# A nanobody against a Galleriinae fatty acid-binding protein

The target is fatty acid-binding protein, heart-like isoform X1, from Galleriinae.

Target sequence: MEEFLGKKYMMTYEENLAEYLSFLGINKSSQSFFIRVEMVFSLHRASNGSYFFKASSQFGDYELSFKPGEEFDDFDFDFRKGRCVITIDGHTMTMIQRSGNGKISKSVMEYYPDKLIVTTTALGFKKIVKRQYTVVQ

Starting nanobody, numbered sequentially along the chain: QVQLVESGGGLVQPGGSLRLSCAASGFTFSKYTMNWYRQVPGQGLEWVTSIGTTGFILYADSVKGRFTVSRDNPKSTVSLQMNSLKPEDTGVYYCMALKLGKKIEYHWGQGTQVTVSS

Predicted structure:
């Protein structure tokens, strides 16, 4: 993971994201907000072995901290509290999320020198969600 | 104590106008992104508009061109001018204050009813 720290990523491709957000209970208006916001994120490492994502948008910055393998509280797209765990194996992160409404999702984040590929599946959802992020300046 | 109090809702005919206001207290208003959401019967909460700390604004497609959001930081208020109202705009309108940073902080108001009906 060290070679990917501090790299900035922006989504440049998605497949089935809208259907997935609808499955999670996110209405079309709230879905359009996420499409219109230009989110750029980066991964960083803290001195205690923790990691954090820093996300930047037109509305400001926020951080999401985690230790690999330890559960933490997360907020879903409509600010409902959920539970999350992230594990790391080589250049692959696996995130398991339980949203506030009980939906369970798995995201596999594969880091490459010039891109990040995120594949998401969820219990009861029949499609595979794909997102591609490009390294930006 | 944090409070968000919406006002200005009511009954209006299609094509009419309403102006909603949200009065904030108990936090540093200028550091929060202010948002309007609405609860439509039988549906979840719908995002309507957001106005950031720098004045950056986004609108939902369904209201763009009809609604105008503004904020008055000295008065700690956010307002929503709603023109050309449609029956589909009927719902409970909530303001929400969002502070980004190392921790996400958010606060919801109690809501104000808007009814658009003949």
């Amino acid at each position: 993971m060290e070679e990917f720290l501090g790299k900035k990523y922006m989504m440049t491709y998605e497949e089935n994201l809208a259907e997935y957000l609808s499955f999670l209970g996110i209405n079309k208006s709230s879905q359009s907000f996420f499409i219109r916001v230009e989110m750029v994120f980066s991964l960083h490492r803290a001195s205690n072995g923790s990691y954090f994502f820093k996300a930047s948008s037109q509305f400001g910055d926020y951080e999401l901290s985690f230790k690999p393998g330890e559960e933490f509280d997360d907020f879903d797209f409509d600010f409902r509290k959920g539970r999350c765990v992230i594990t790391i194996d080589g250049h692959t992160m696996t995130m398991i999320q339980r949203s506030g409404n009980g939906k369970i999702s798995k995201s596999v984040m594969e880091y490459y020198p010039d891109k990040l590929i995120v594949t998401t599946t969820a219990l009861g959802f029949k499609k595979i969600v794909k997102r591609q992020y490009t390294v930006v300046q | 104590q944090v409070q968000l109090v919406e006002s200005g809702g009511g009954l209006v005919q299609p094509g009419g106008s309403l102006r909603l206001s949200c009065a904030a207290s108990g936090f540093t208003f200028s550091k929060y992104t202010m948002n309007w959401y609405r609860q439509v019967p039988g549906q979840g909460l719908e995002w309507v508009t957001s106005i950031g700390t720098t004045g950056f604004i986004l609108y939902a497609d369904s209201v763009k061109g009809r609604f105008t959001v503004s904020r008055d930081n000295p008065k700690s208020t956010v307002s929503l001018q709603m023109n050309s109202l449609k029956p589909e705009d009927t719902g409970v309108y909530y303001c929400m204050a969002l502070k980004l940073g190392k921790k996400i902080e958010y606060h919801w108001g109690q809501g104000t009813q808007v009814t658009v009906s003949s």

All structures and binding effects here are model predictions, and experiments might show otherwise.

## Round 1: p.Gly52Pro

Proline replaces the binder's Gly52, a CDR2 residue that grazes target Phe59. The replacement is expected to weaken binding greatly. No reliable bound arrangement emerges, perhaps because this site needs glycine's small size or backbone freedom. The starting design remains the baseline.

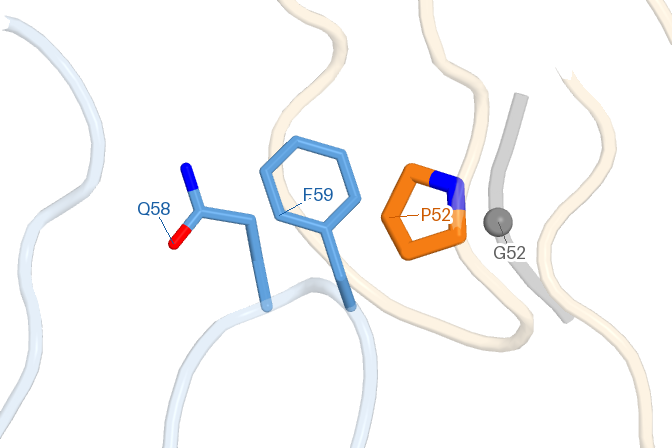
The p.Gly52Pro site beside Gln58 and Phe59, with the old residue gray, the new one orange and target residues blue. Here and below, any dashes link polar atoms that lie close in one sampled model; the text goes by what most predictions agree on, which may be fewer bonds.

## Round 2: p.Thr33Ser

Binder Thr33, in CDR1, rests against target Phe59, and serine removes its methyl group. Per the model, binding moves downward from the baseline. The variant cannot be placed with confidence, but the methyl plausibly supplies useful nonpolar contact with the ring.

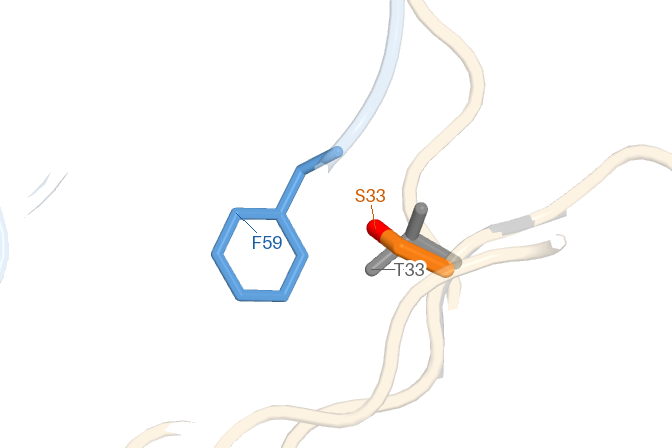
The p.Thr33Ser site with target Phe59.

## Round 3: p.Gly101Asp

In CDR3, binder Gly101 forms backbone hydrogen bonds with Asp61 and Glu63 of a target strand. Given aspartate here, the nanobody is predicted to bind worse. Asp101 keeps only the bond to Asp61, although binder Leu100 and Lys102 gain backbone bonds to the strand. Lost flexibility, or an acid beside acidic target residues, may outweigh those gains.

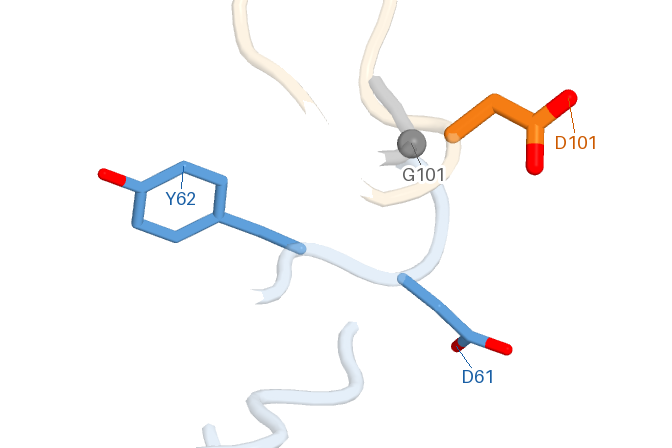
The p.Gly101Asp site with target Asp61 and Tyr62.

## Round 4: p.Leu58Met

Binder Leu58, in CDR2, contacts target Phe33, Arg36 and Phe59. Engineered into the baseline, methionine at this position tightens predicted binding. It keeps those partners and also reaches target Val37, probably because its longer, unbranched chain adapts to the surface between helix and loop. Met58 is carried forward.

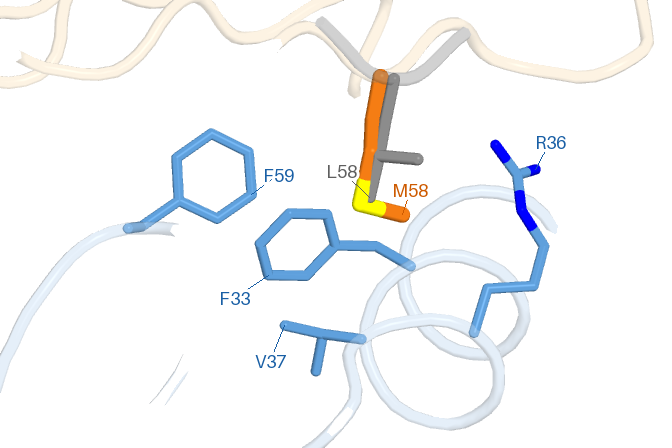
The p.Leu58Met site with target Phe33, Arg36, Val37 and Phe59.

## Round 5: p.Ile104Leu

In the baseline, Ile104 of CDR3 lies against target Tyr62 and Phe75. The leucine variant should, by the model's estimate, bind more tightly. Leu104 touches both rings and target Phe79 as well. Since the two side chains are isomers, the gain likely reflects shape, with the branch moved one carbon outward. Leu104 joins the baseline.

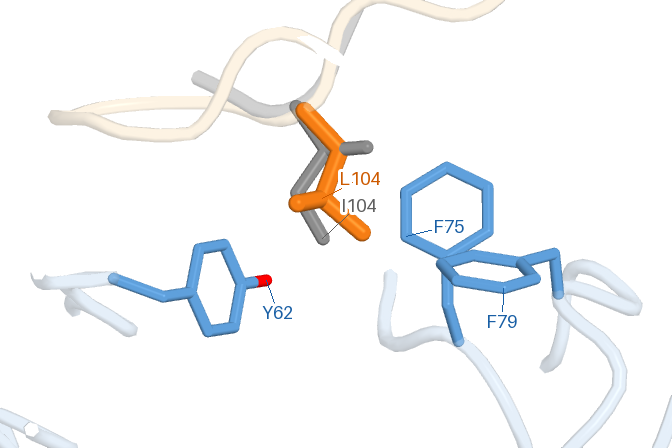
The p.Ile104Leu site with target Tyr62, Phe75 and Phe79.

## Round 6: p.Met58Tyr

Binder Met58 nestles among target Phe33, Arg36, Val37 and Phe59. As for tyrosine here, the binder ends up with far worse predicted binding. Its placement becomes uncertain, suggesting that a rigid, bulky ring cannot follow the contour that methionine fits. Met58 stays.

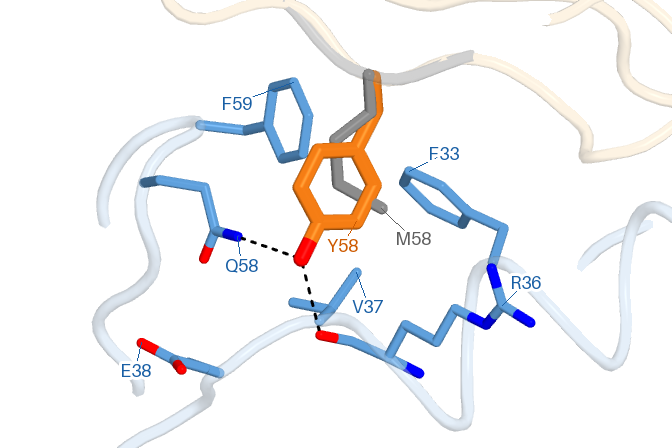
The p.Met58Tyr site with target residues including Phe33, Arg36, Val37 and Phe59.

## Round 7: p.Gly101Phe

Phenylalanine replaces binder Gly101, the backbone partner of target Asp61 and Glu63. This is expected to weaken binding sharply. Phe101 leans on Glu63 but loses the hydrogen bonds. Binder Leu100 also leaves target Phe59 and Gly60, and binder Leu104 leaves target Tyr62. The ring apparently displaces CDR3, and new hydrogen bonds from binder Thr53 and Thr54 to the target backbone do not compensate.

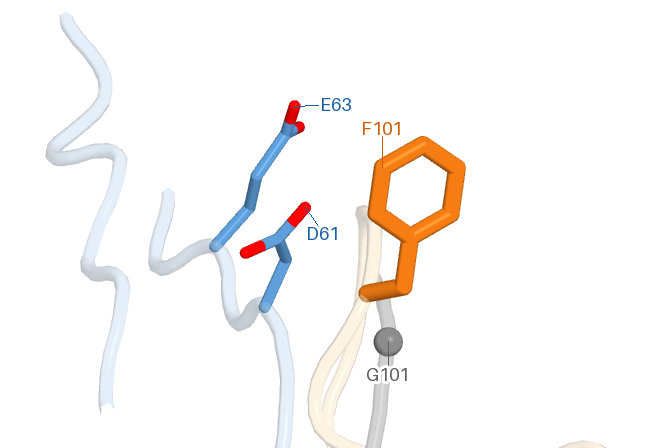
The p.Gly101Phe site with target Asp61 and Glu63.

## Round 8: p.Gly52Asp

Aspartate brings a charge to binder position 52, where glycine lightly brushes target Phe59. Per the model, binding falls far below the baseline. No dependable complex results; crowding or burial of the carboxylate could be responsible.

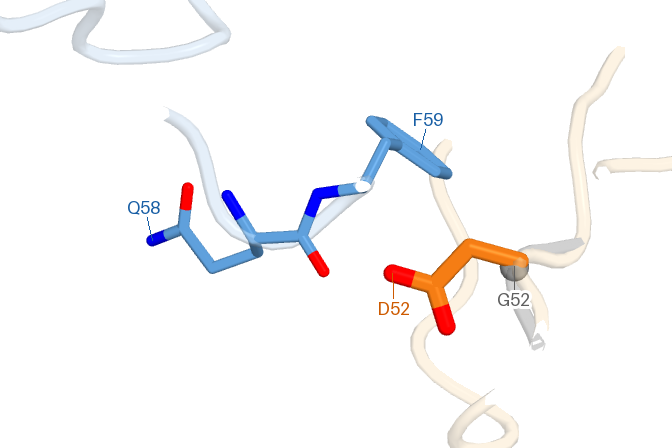
The p.Gly52Asp variant laid onto the earlier design's pose, with target Gln58 and Phe59.

## Round 9: p.Gly52Leu

Leucine puts a hydrocarbon side chain on the same binder glycine, at the edge of target Phe59. Given this replacement, the nanobody is predicted to bind much worse. Its position is again unresolved, which suggests a problem of space or backbone geometry more than polarity.

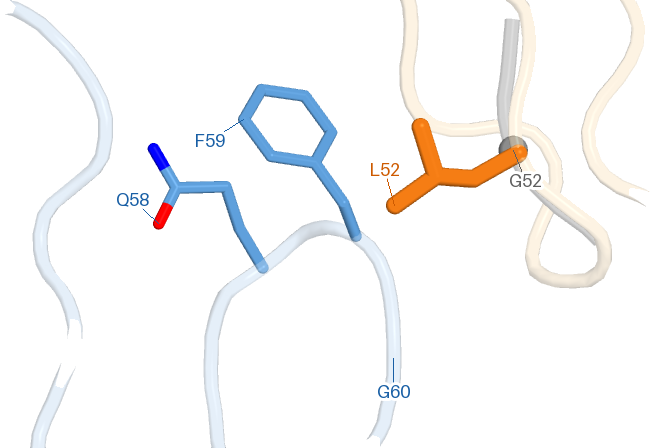
The p.Gly52Leu site with target Gln58, Phe59 and Gly60.

## Round 10: p.Phe56Trp/p.Leu104Phe

Two binder residues grow together: Phe56 of CDR2, which contacts target Gln58 and Phe59, and Leu104, which contacts target Tyr62, Phe75 and Phe79. Engineered into the baseline, the pair greatly loosens modelled binding. No trustworthy contacts can be read. Either larger ring might crowd its site, but their effects cannot be separated.

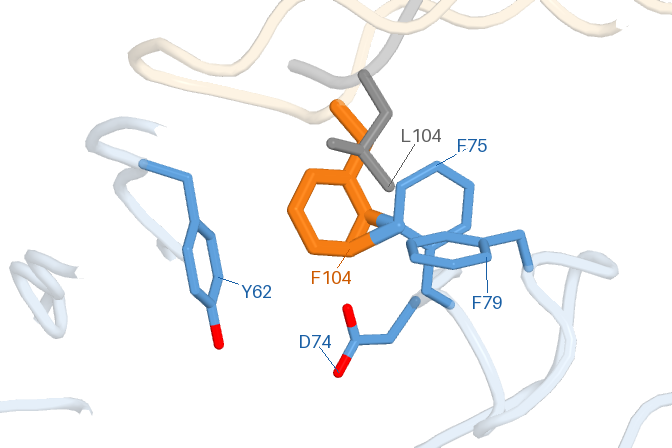
The p.Leu104Phe site with target Tyr62, Asp74, Phe75 and Phe79.

## Round 11: p.Gly52Tyr

Tyrosine places an aromatic ring where binder Gly52 skims target Phe59. The variant should bind far less tightly than the baseline, according to the model. It finds no convincing orientation. With cyclic, acidic, aliphatic and aromatic replacements faring alike, glycine's compactness or flexibility seems to be what matters.

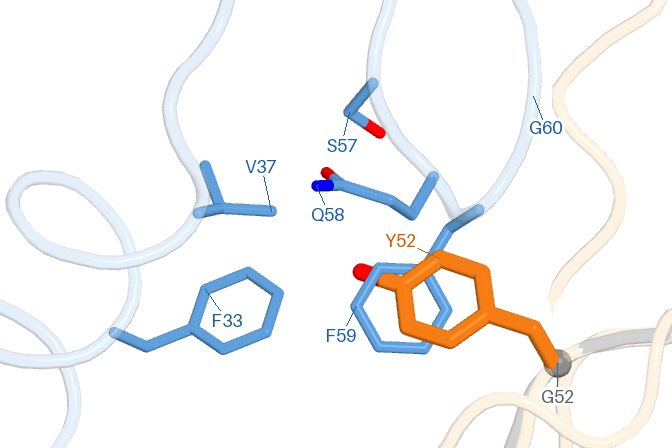
The p.Gly52Tyr variant laid onto the earlier design's pose, with target residues including Phe33, Val37 and Phe59.

## Round 12: p.Ser50Glu

Binder Ser50, in CDR2, sits against target Phe59. As for glutamate here, predicted binding ends up much worse. The bound geometry is uncertain, but a long, charged side chain probably suits this close approach to a nonpolar ring poorly.

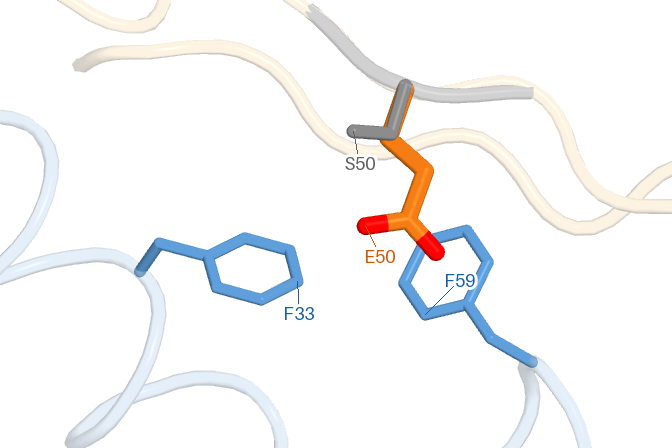
The p.Ser50Glu variant laid onto the earlier design's pose, with target Phe33 and Phe59.

## Round 13: p.Tyr59Asp/p.Tyr106Ile

Binder Tyr59, in CDR2, makes a backbone hydrogen bond to target Arg36, while Tyr106 of CDR3 touches target Phe75. Replacing them with aspartate and isoleucine is expected to improve binding. Asp59 keeps the backbone bond, and Ile106 meets target Phe79 instead of Phe75. Altered packing may explain the gain, though this round alone cannot assign it. Both replacements enter the baseline.

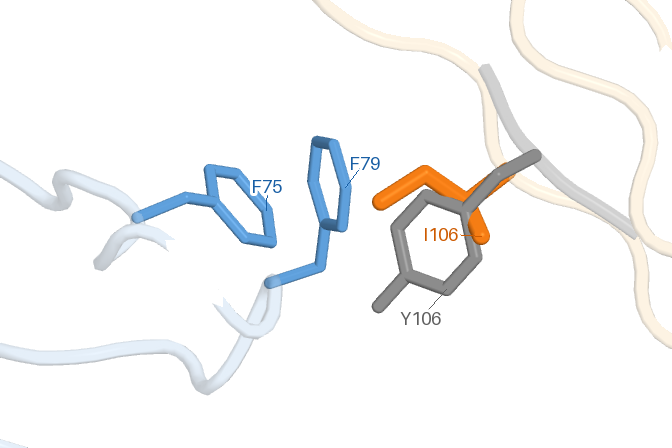
The p.Tyr106Ile site with target Phe75 and Phe79.

## Round 14: p.Asp59Tyr

Binder Asp59, bonded through its backbone to target Arg36, reverts to tyrosine. Per the model, binding moves neither appreciably up nor down. The bond persists, as befits a main-chain interaction, so the preceding gain probably belongs to Ile106. The baseline keeps Asp59.

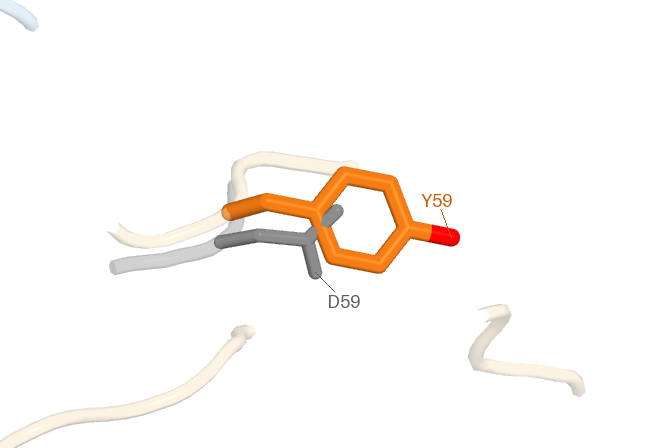
The p.Asp59Tyr site, with no target residue near enough to be drawn.

## Round 15: p.Ile106Leu

Binder Ile106 lies against target Phe79. Given leucine instead, the nanobody is predicted to bind about as well as before. Leu106 makes only glancing contact with that ring, so close packing there may matter less than having an aliphatic residue smaller than tyrosine. Ile106 is retained.

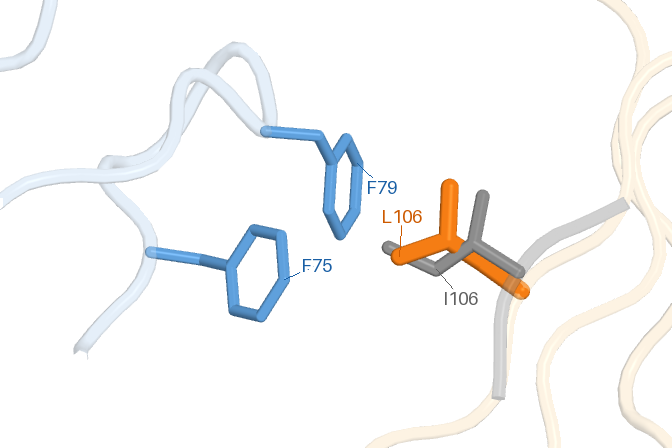
The p.Ile106Leu site with target Phe75 and Phe79.

## Round 16: p.Ser50Gly/p.Leu100Lys

Binder Ser50 touches target Phe59, and Leu100 of CDR3 touches target Phe59 and Gly60. Engineered in together, glycine and lysine loosen predicted binding severely. The model settles on no clear complex. Removing one side chain and charging the other could each erode the enclosure of Phe59, and neither can be singled out.

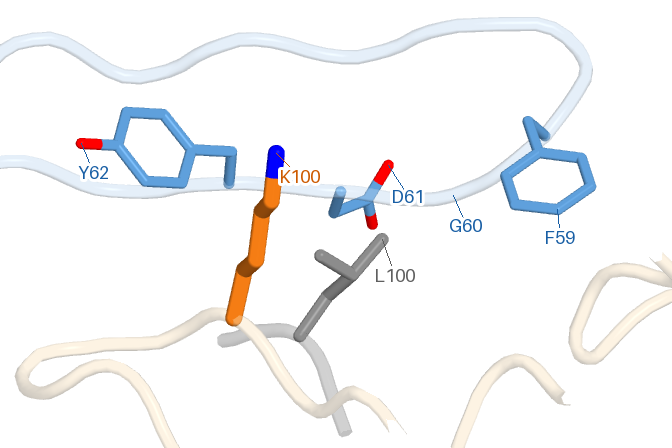
The p.Leu100Lys site with target Phe59, Gly60, Asp61 and Tyr62.

## Round 17: p.Phe56Arg

Binder Phe56 covers target Gln58 and Phe59. The arginine variant should, as modelled, bind far less tightly than the baseline. Arg56 retains Gln58 but loses Phe59. Binder Thr33 gains a hydrogen bond to the Phe59 backbone, and binder Leu100 and Lys102 reach target Asp61 and Glu63, respectively. These additions apparently cannot replace the contact between aromatic rings.

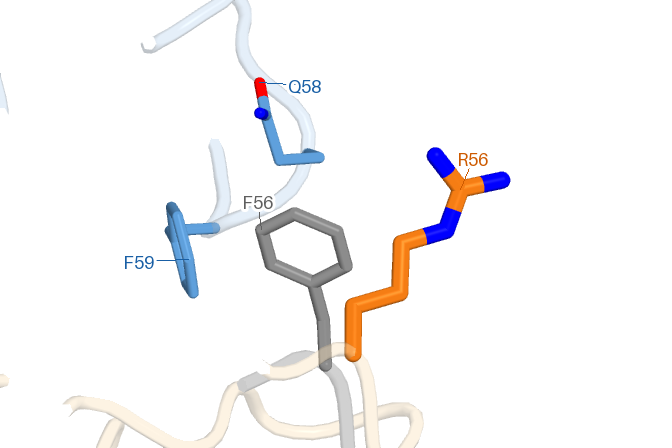
The p.Phe56Arg site with target Gln58 and Phe59.

## Round 18: p.Leu104Ser

Binder Leu104 spans target Tyr62, Phe75 and Phe79. As for serine here, computed binding ends up far worse. Ser104 only just reaches Tyr62, although binder Leu100 now contacts that ring and binder Lys102 meets target Glu63. The short, polar side chain probably leaves the aromatic cluster underfilled, and Leu104 stays.

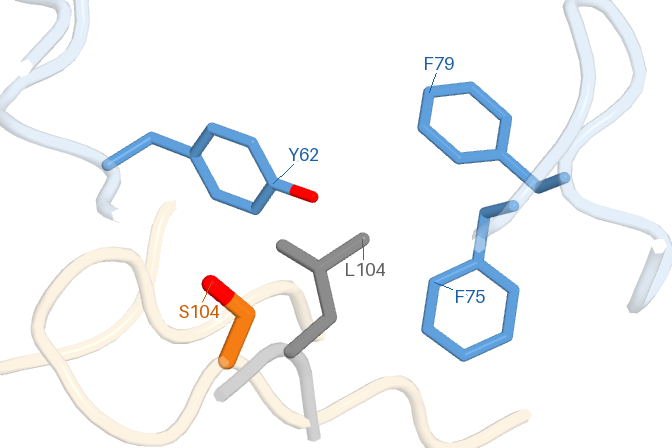
The p.Leu104Ser site with target Tyr62, Phe75 and Phe79.

## The final design: p.Leu58Met/p.Tyr59Asp/p.Ile104Leu/p.Tyr106Ile

The best design is the baseline established in round 13. It is predicted to bind far better than the starting nanobody, and its interface is modelled with confidence.

Final sequence: QVQLVESGGGLVQPGGSLRLSCAASGFTFSKYTMNWYRQVPGQGLEWVTSIGTTGFIMDADSVKGRFTVSRDNPKSTVSLQMNSLKPEDTGVYYCMALKLGKKLEIHWGQGTQVTVSS

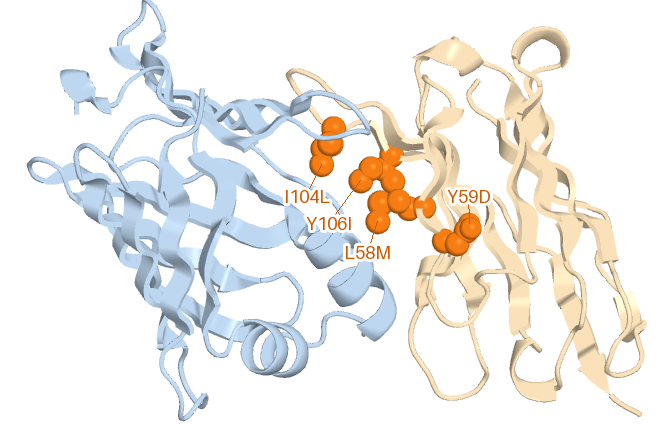
The whole final complex, with the target pale blue, the binder pale orange and side chains that differ from the start as orange spheres.

## What this target wants from a binder

The predictions favor a close, uncharged enclosure of target Phe59, built from binder Thr33, Ser50, Phe56, Met58 and Leu100. Within it they prefer threonine to serine at 33, phenylalanine at 56 and flexible methionine at 58, with glycine alongside at 52. The evidence for Leu100 rests only on its contacts and a paired replacement.

At the target's aromatic cluster of Tyr62, Phe75 and Phe79, they favor medium-sized aliphatic side chains: leucine at binder position 104 and isoleucine or leucine at 106. Binder Met96 and Leu98 add contact with Phe79.

Backbone hydrogen bonds support both patches. Binder Gly101 pairs with the target strand and is best left as glycine, whereas binder position 59 bonds to target Arg36 as either aspartate or tyrosine. Framework contacts are present but untested: binder Leu45 with target Asn27, binder Trp47 with target Ser29 and Phe33, and a salt bridge from binder Asp61 to target Arg36.

In the binder, the predictions argue against side chains at 52 or 101, charged residues facing target Phe59, a bulky ring at 58 and a small polar residue at 104.